# Side-chain recognition between a minibinder and CheW

The target is the bacterial chemotaxis protein CheW.

Target sequence: MEEYQLVVFRLGKEEYGVDIAKVQEIVRIQEITRIPQAPSFVEGIVNLRGKIIPIVDLKKRFNLEGEEVSERDKRVIVVNVSNQTIGIVVDSVSEIIRISREDIEPPPPIVAGIEAAYIEGVGKIDKRLIILLNIEKILTEKEKEEIKALKVS

Starting minibinder: RTKVEKLREIIEYYISEGAKKIQITIIFNGEAIAVVDYKDLEITVDKNGISYVYPKGAKKKYILLLFEIVDPNENGIPQINLYSTEEVEVQ

The two are predicted to dock like this:
């Protein structure tokens, strides 16, 4: 019987989840070193204890609207994607939940303005809707290569 | 690499940078249930590879699911939050 454990976070007014097995750690937003000519959704890089971690802003990636959130509330969720470590900037991190796979429904074609291809499902818990992101698919193979090239150069 | 191995690396990193204390907060089901210095934290792995964290001498241990690096407190003491949703009896 399968069960997800999710890190729940906010982008704007919506709650999202990512499989905790994909999450390395959560850190506060740090000074980001911008890289000229990087794709617009790439905020830059940070040095995390000697490792260079590219930082992706999901609100920009998905063109989401929202009020500016205090830098104090923002977090970076460090995830592993296709043998790469990246940081995703989120507005806040709420909690860790358990949810049965049976309680996760297929996404509609578009949910929260995001195409279903990037969404693994929609979970319902205590009247909350949690949009489960498919972290492996939020970047195209081309975009993964572009990010890899930034680390090398 | 396990979450315990990564947590130990971070603790060792802080000590190598001169930290004398590291504030560890254990958050169980969203509630802070313990705040200890790293020296008073037990970190164990059982025969099935399940990682636990708990205060030394506690009667319960908590499955380590995730950790969060928090800014140092007002006294410059590094802080780490440890998240769990499952507890078991020690012994």
């Amino acid at each position: 019987m399968e069960e997800y454990q999710l890190v729940v976070f906010r982008l704007g007014k919506e709650e999202y989840g990512v499989d905790i097995a994909k999450v390395q750690e959560i850190v506060r937003i740090q000074e980001i070193t911008r890289i000229p000519q990087a794709p617009s959704f790439v905020e830059g890089i940070v040095n995390l204890r000697g490792k260079i971690i590219p930082i992706v802003d999901l609100k920009k990636r998905f063109n989401l609207e929202g009020e500016e959130v205090s830098e104090r509330d923002k977090r970076v969720i460090v995830v592993n994607v296709s043998n790469q470590t990246i940081g995703i900037v989120v507005d806040s991190v709420s909690e860790i939940i358990r949810i049965s796979r049976e309680d996760i429904e297929p996404p509609p074609p578009i949910v929260a303005g995001i195409e279903a291809a990037y969404i693994e499902g929609v979970g319902k818990i205590d009247k909350r809707l949690i949009i489960l992101l498919n972290i492996e698919k939020i970047l195209t193979e081309k975009e993964k290569e572009e990010i890899k090239a930034l680390k090398v150069s | 690499r396990t979450k315990v191995e990564k947590l130990r690396e971070i603790i060792e990193y802080y000590i190598s940078e001169g930290a004398k204390k590291i504030q560890i907060t254990i958050i169980f089901n969203g509630e802070a249930i313990a705040v200890v210095d790293y020296k008073d934290l037990e970190i164990t792995v059982d025969k099935n590879g399940i990682s636990y964290v708990y205060p030394k001498g506690a009667k319960k241990k908590y499955i380590l699911l995730l950790f969060e690096i928090v800014d140092p407190n007002e006294n410059g003491i590094p802080q780490i939050n440890l998240y769990s949703t499952e507890e078991v009896e020690v012994q």

All structures, and the effect of each sequence change, are inferred from computation rather than measured.

## The binder strand beside target R75

Status of binder substitution E68Y: predicted affinity diminished versus the running best, here the starting design. E68, on the binder's sixth strand, lies against target I26 and forms a salt bridge with target R75. Tyrosine cannot supply that charge, a plausible cause, although the variant's binding geometry is too uncertain to assign new contacts.

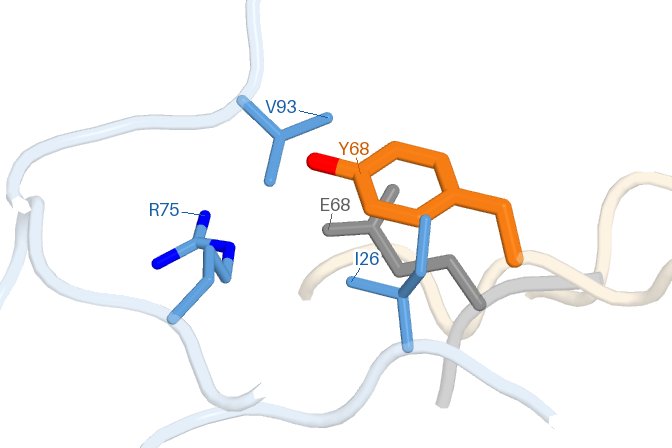
Binder E68Y, with the old side chain gray, the new one orange and target I26, R75 and V93 blue. Only one of the repeated predictions is pictured each time, with dashes for its possible hydrogen bonds; the text counts only contacts that most of the models share.

Carrying E68Q, the binder is predicted to bind less well than the running best. Again the complex cannot be modeled reliably. Glutamine is nearly the same shape as glutamate but neutral, which suggests that the charge facing target R75 matters in itself.

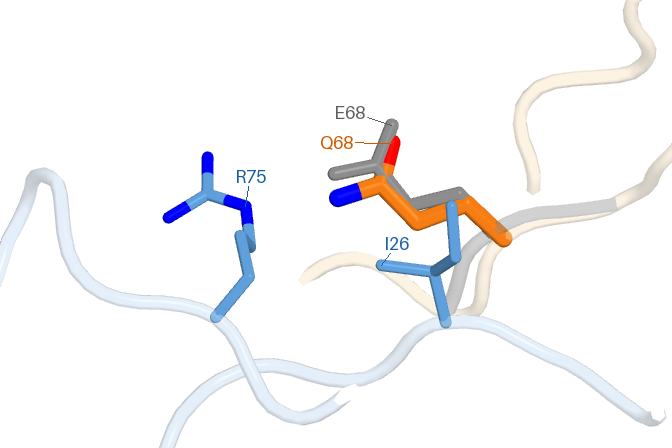
Binder E68Q, laid onto the earlier design's pose, with target I26 and R75.

## Around target R49 and K51

The next variant carries I10L, which appears in the model to leave binding essentially unaffected. I10, in the binder's first helix, rests against target R49, and leucine does the same. Two branched hydrocarbon side chains of equal size seem interchangeable here, and I10 stays.

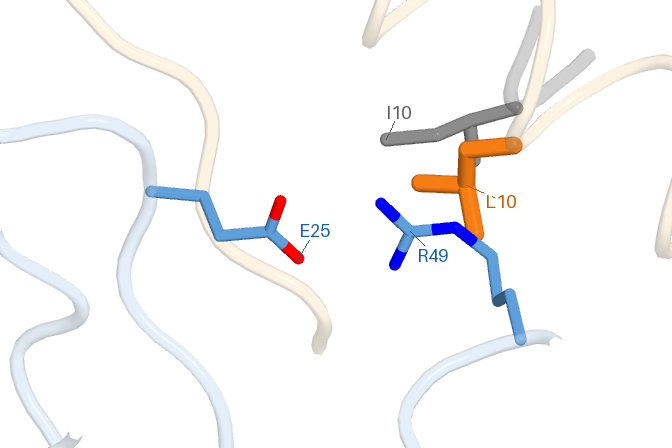
Binder I10L with target E25 and R49.

Benchmarked against the running best, the I10M variant ranks far lower for predicted binding. No dependable placement emerges, so the fate of the contact with target R49 is unknown. Methionine is also hydrophobic, but unbranched and more flexible, and may offer a less defined surface than isoleucine or leucine.

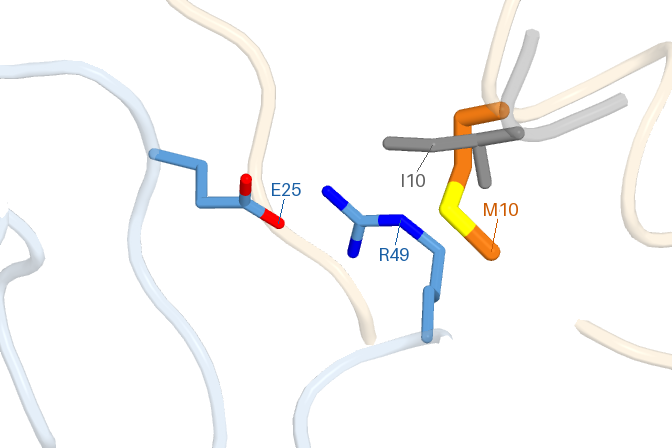
Binder I10M with target E25 and R49.

With I69E, predicted affinity is roughly retained from the running best. Binder I69, on the sixth strand, makes a backbone hydrogen bond with target I26 and touches target V27. Glutamate keeps both, adding a backbone bond to target R28 and a salt bridge with target R49. It also approaches the negative target E25, and repulsion may cancel the gains. I69 is kept.

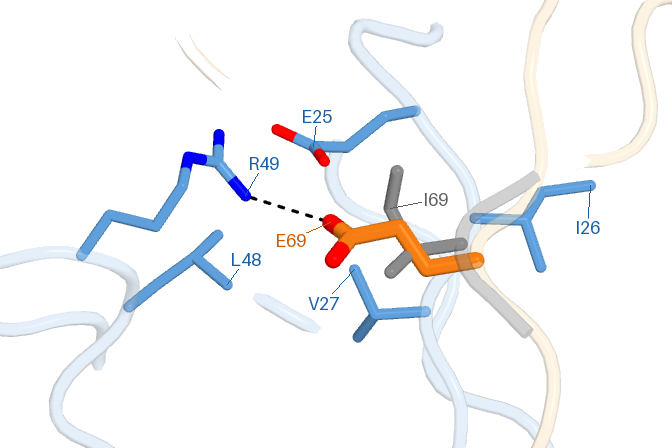
Binder I69E with target E25, I26, V27 and R49.

Carrying K6L, the binder improves on the running best in predicted binding. K6, in its first helix, leans on target Q24 but places a positive charge near target K51. Leucine preserves the Q24 contact without that charge, so relief of repulsion is the likely benefit. K6L is carried forward.

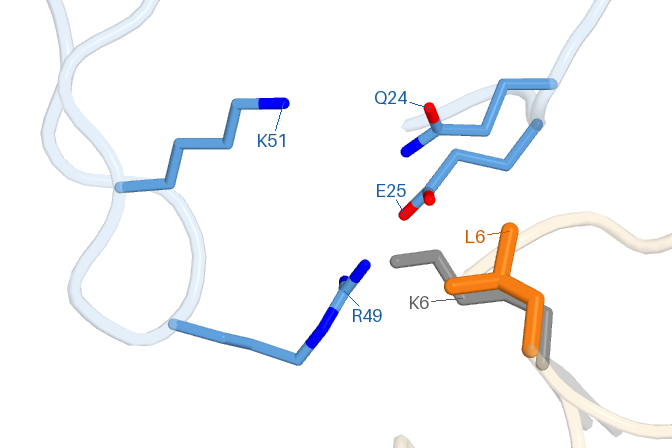
Binder K6L with target Q24, E25, R49 and K51.

## The strand edge and its neighboring arginines

What is modeled next is V70E, and it appears to enhance binding. V70, in the binder loop after the sixth strand, only grazes target R28. The longer, negatively charged glutamate forms a salt bridge with this arginine, which already pairs with binder D71. That added attraction probably accounts for the gain, and V70E joins K6L in the running best.

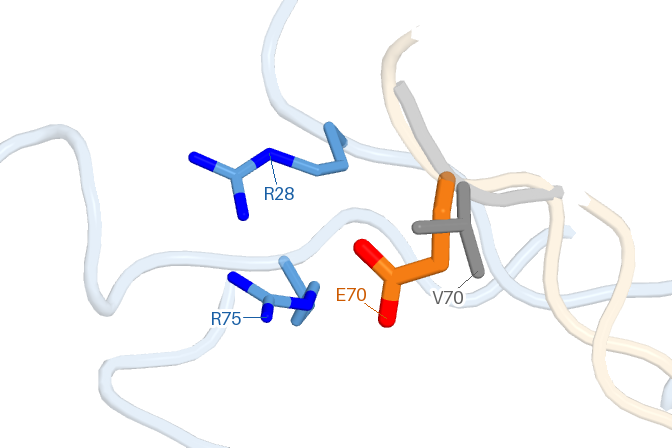
Binder V70E with target R28 and R75.

Against this running best, the I69S variant ranks lower for predicted binding. Serine keeps the backbone bond to target I26, adds one to target R28 and hydrogen-bonds to target E25. However, the packing against target V27 disappears, and binder D71 loses its contact and salt bridge with R28, even as binder E70 settles against that arginine. Isoleucine and glutamate both reach V27, so position 69 may need sufficient bulk more than hydrophobicity as such.

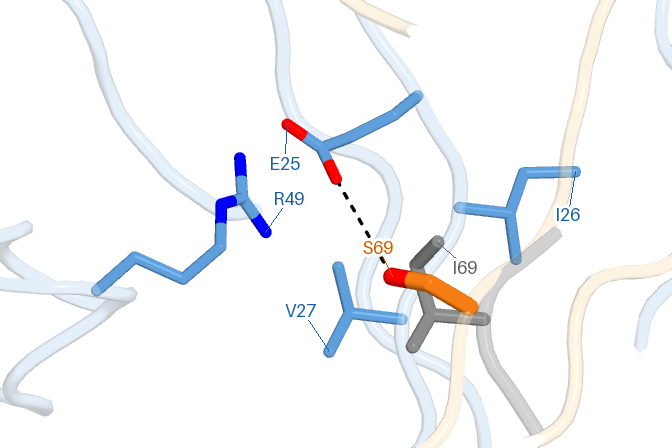
Binder I69S with target E25, I26, V27 and R49.

Status of E68L: computed affinity diminished versus the running best. Leucine maintains the contact with target I26 but gives up the salt bridge to target R75. This separates the two roles of binder E68 and suggests, in line with the glutamine and tyrosine variants, that filling the space is not enough.

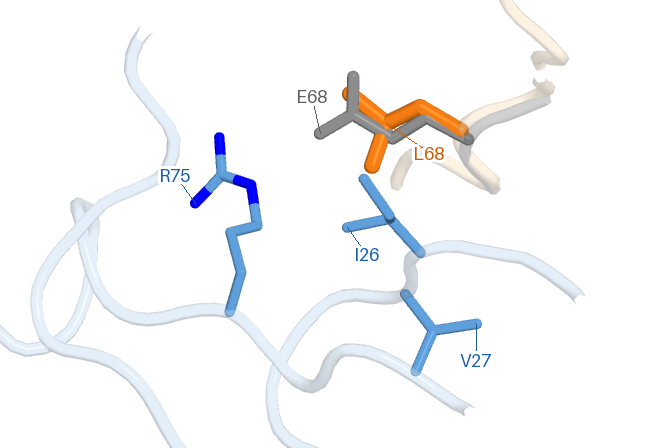
Binder E68L with target I26, V27 and R75.

Carrying E86W, the binder is expected to bind more weakly than the running best. E86, on its eighth strand, both lies against target R98 and forms a salt bridge with it. Tryptophan retains only the packing. Aromatic rings can interact favorably with arginine, but here the ring apparently does not make up for the lost ion pair.

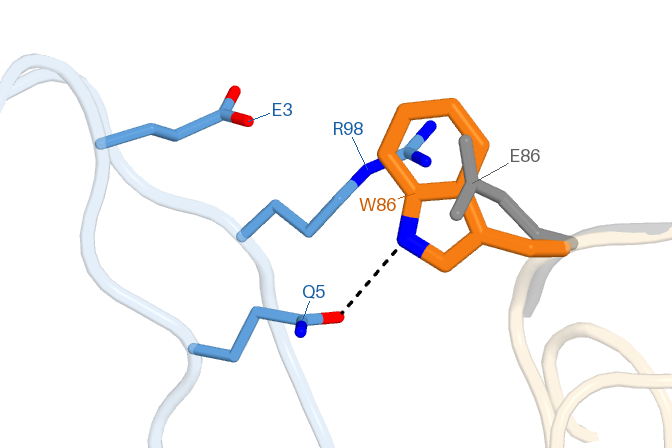
Binder E86W with target E3, Q5 and R98.

Modeled in turn, E68W appears to impair binding. Tryptophan covers target I26 and extends to target V93, while binder T85 gains a backbone hydrogen bond to target R98. The salt bridge to target R75 is gone, as are those from binder E70 to target R28 and from binder E86 to R98. The large ring may shift the wider interface, but the missing charge is what all the replacements for E68 share.

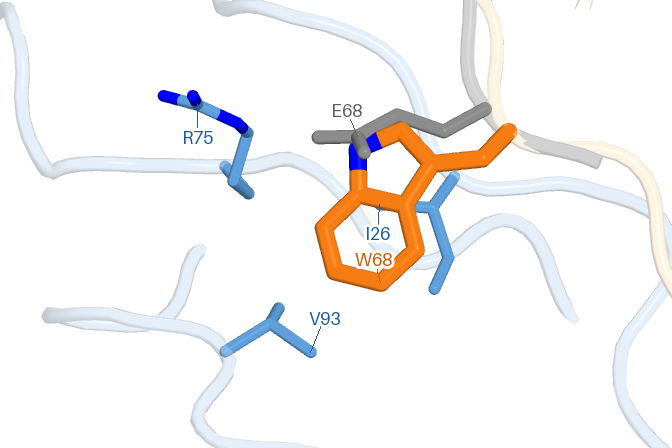
Binder E68W with target I26, R75 and V93.

## The hydrophobic patch around target I26

Compared with the running best, the F67I variant ranks higher for predicted binding. F67, on the binder's sixth strand, presses against target E25 and pairs its backbone with target I26. Isoleucine keeps the backbone bond and drops the E25 contact, while neighboring binder L66 gains contact with target V7. A β-branched residue generally suits a strand, and removing the ring from beside a carboxylate may also let this strand seat better. F67I is carried forward.

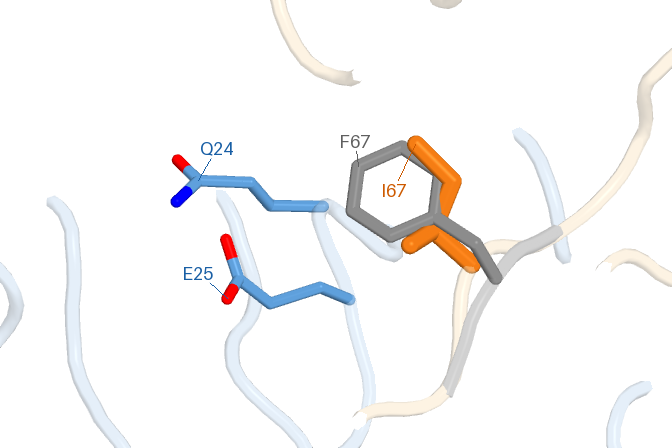
Binder F67I with target Q24 and E25.

For L66Y, predicted affinity is greatly diminished versus the running best. Binder L66 nestles among target V7, V23, I26 and I96. Tyrosine still meets V7, I26 and I96, but exchanges V23 for target I20. That exchange alone hardly explains so large a drop; a rigid ring with a polar hydroxyl probably fits poorly among these aliphatic side chains.

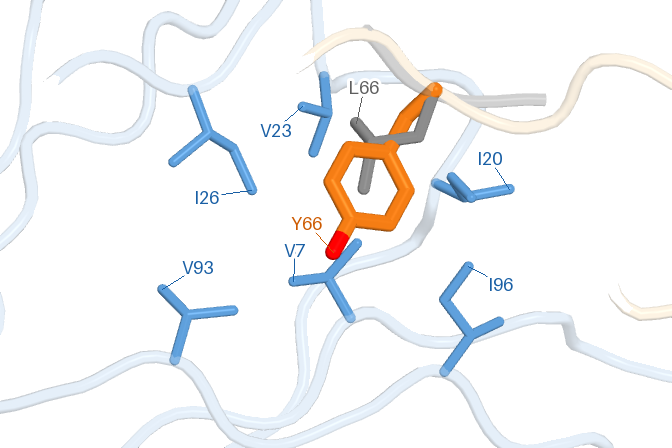
Binder L66Y with target V7, I20, V23, I26 and I96.

Carrying L66I, the binder is about level with the running best in predicted binding. Isoleucine keeps all of leucine's partners and adds target I20. Binder L65 also reaches I20, and binder T85 meets target I96. The patch seems to accept either aliphatic shape, but the extra contacts bring no clear advantage, and L66 stays.

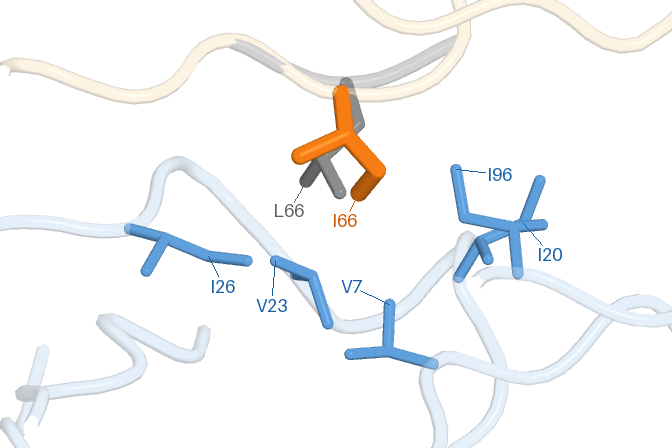
Binder L66I with target V7, I20, V23, I26 and I96.

## The binder's second strand

What is modeled here is A32P, and it appears to leave binding much as it is. Neither alanine nor proline at this binder position makes a consistent contact with the target, which may explain the indifference. Proline often disturbs strands, so the result is no assurance about folding stability. A32 is retained.

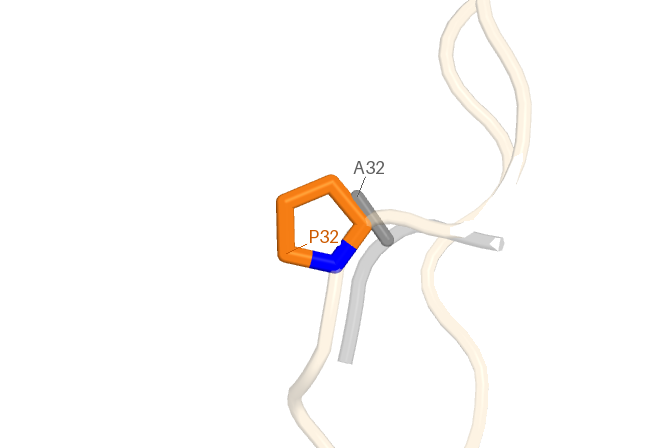
Binder A32P, with no target residue close enough to be drawn.

## The whole interface

The best design overall combines K6L, F67I and V70E. It ranks far above the starting design in predicted binding, and its interface is modeled with confidence.

Final sequence: RTKVELLREIIEYYISEGAKKIQITIIFNGEAIAVVDYKDLEITVDKNGISYVYPKGAKKKYILLLIEIEDPNENGIPQINLYSTEEVEVQ

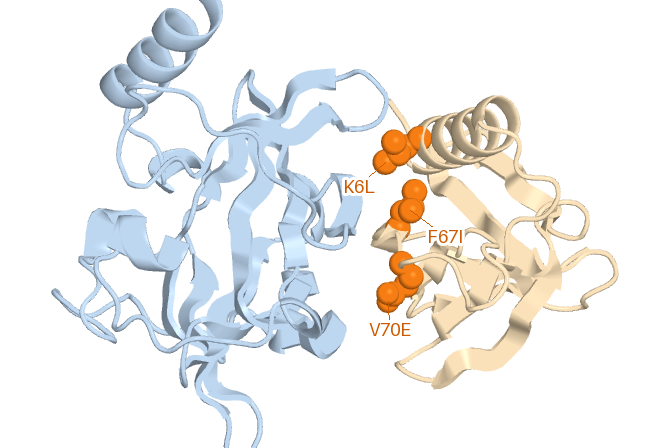
The final complex, with the target pale blue, the binder pale orange and the side chains that differ from the start as orange spheres.

The predictions favor a binder that pairs a strand with CheW, through backbone hydrogen bonds from binder positions 67 and 69 to target I26. Position 66 calls for leucine or isoleucine in the adjacent hydrophobic patch. Position 67 does better with isoleucine than phenylalanine, and position 69 appears to need a side chain long enough to reach target V27.

Around this core, the predictions favor acidic binder residues facing target arginines: E68 with R75, E70 and D71 with R28, and E86 with R98. On the binder's first helix, they prefer leucine to lysine at position 6, and a branched aliphatic residue at position 10 against target R49.

They disfavor a positive charge near target K51, methionine at binder position 10, tyrosine at 66 and serine at 69. They also count against trading the salt bridge at 68 or 86 for packing alone.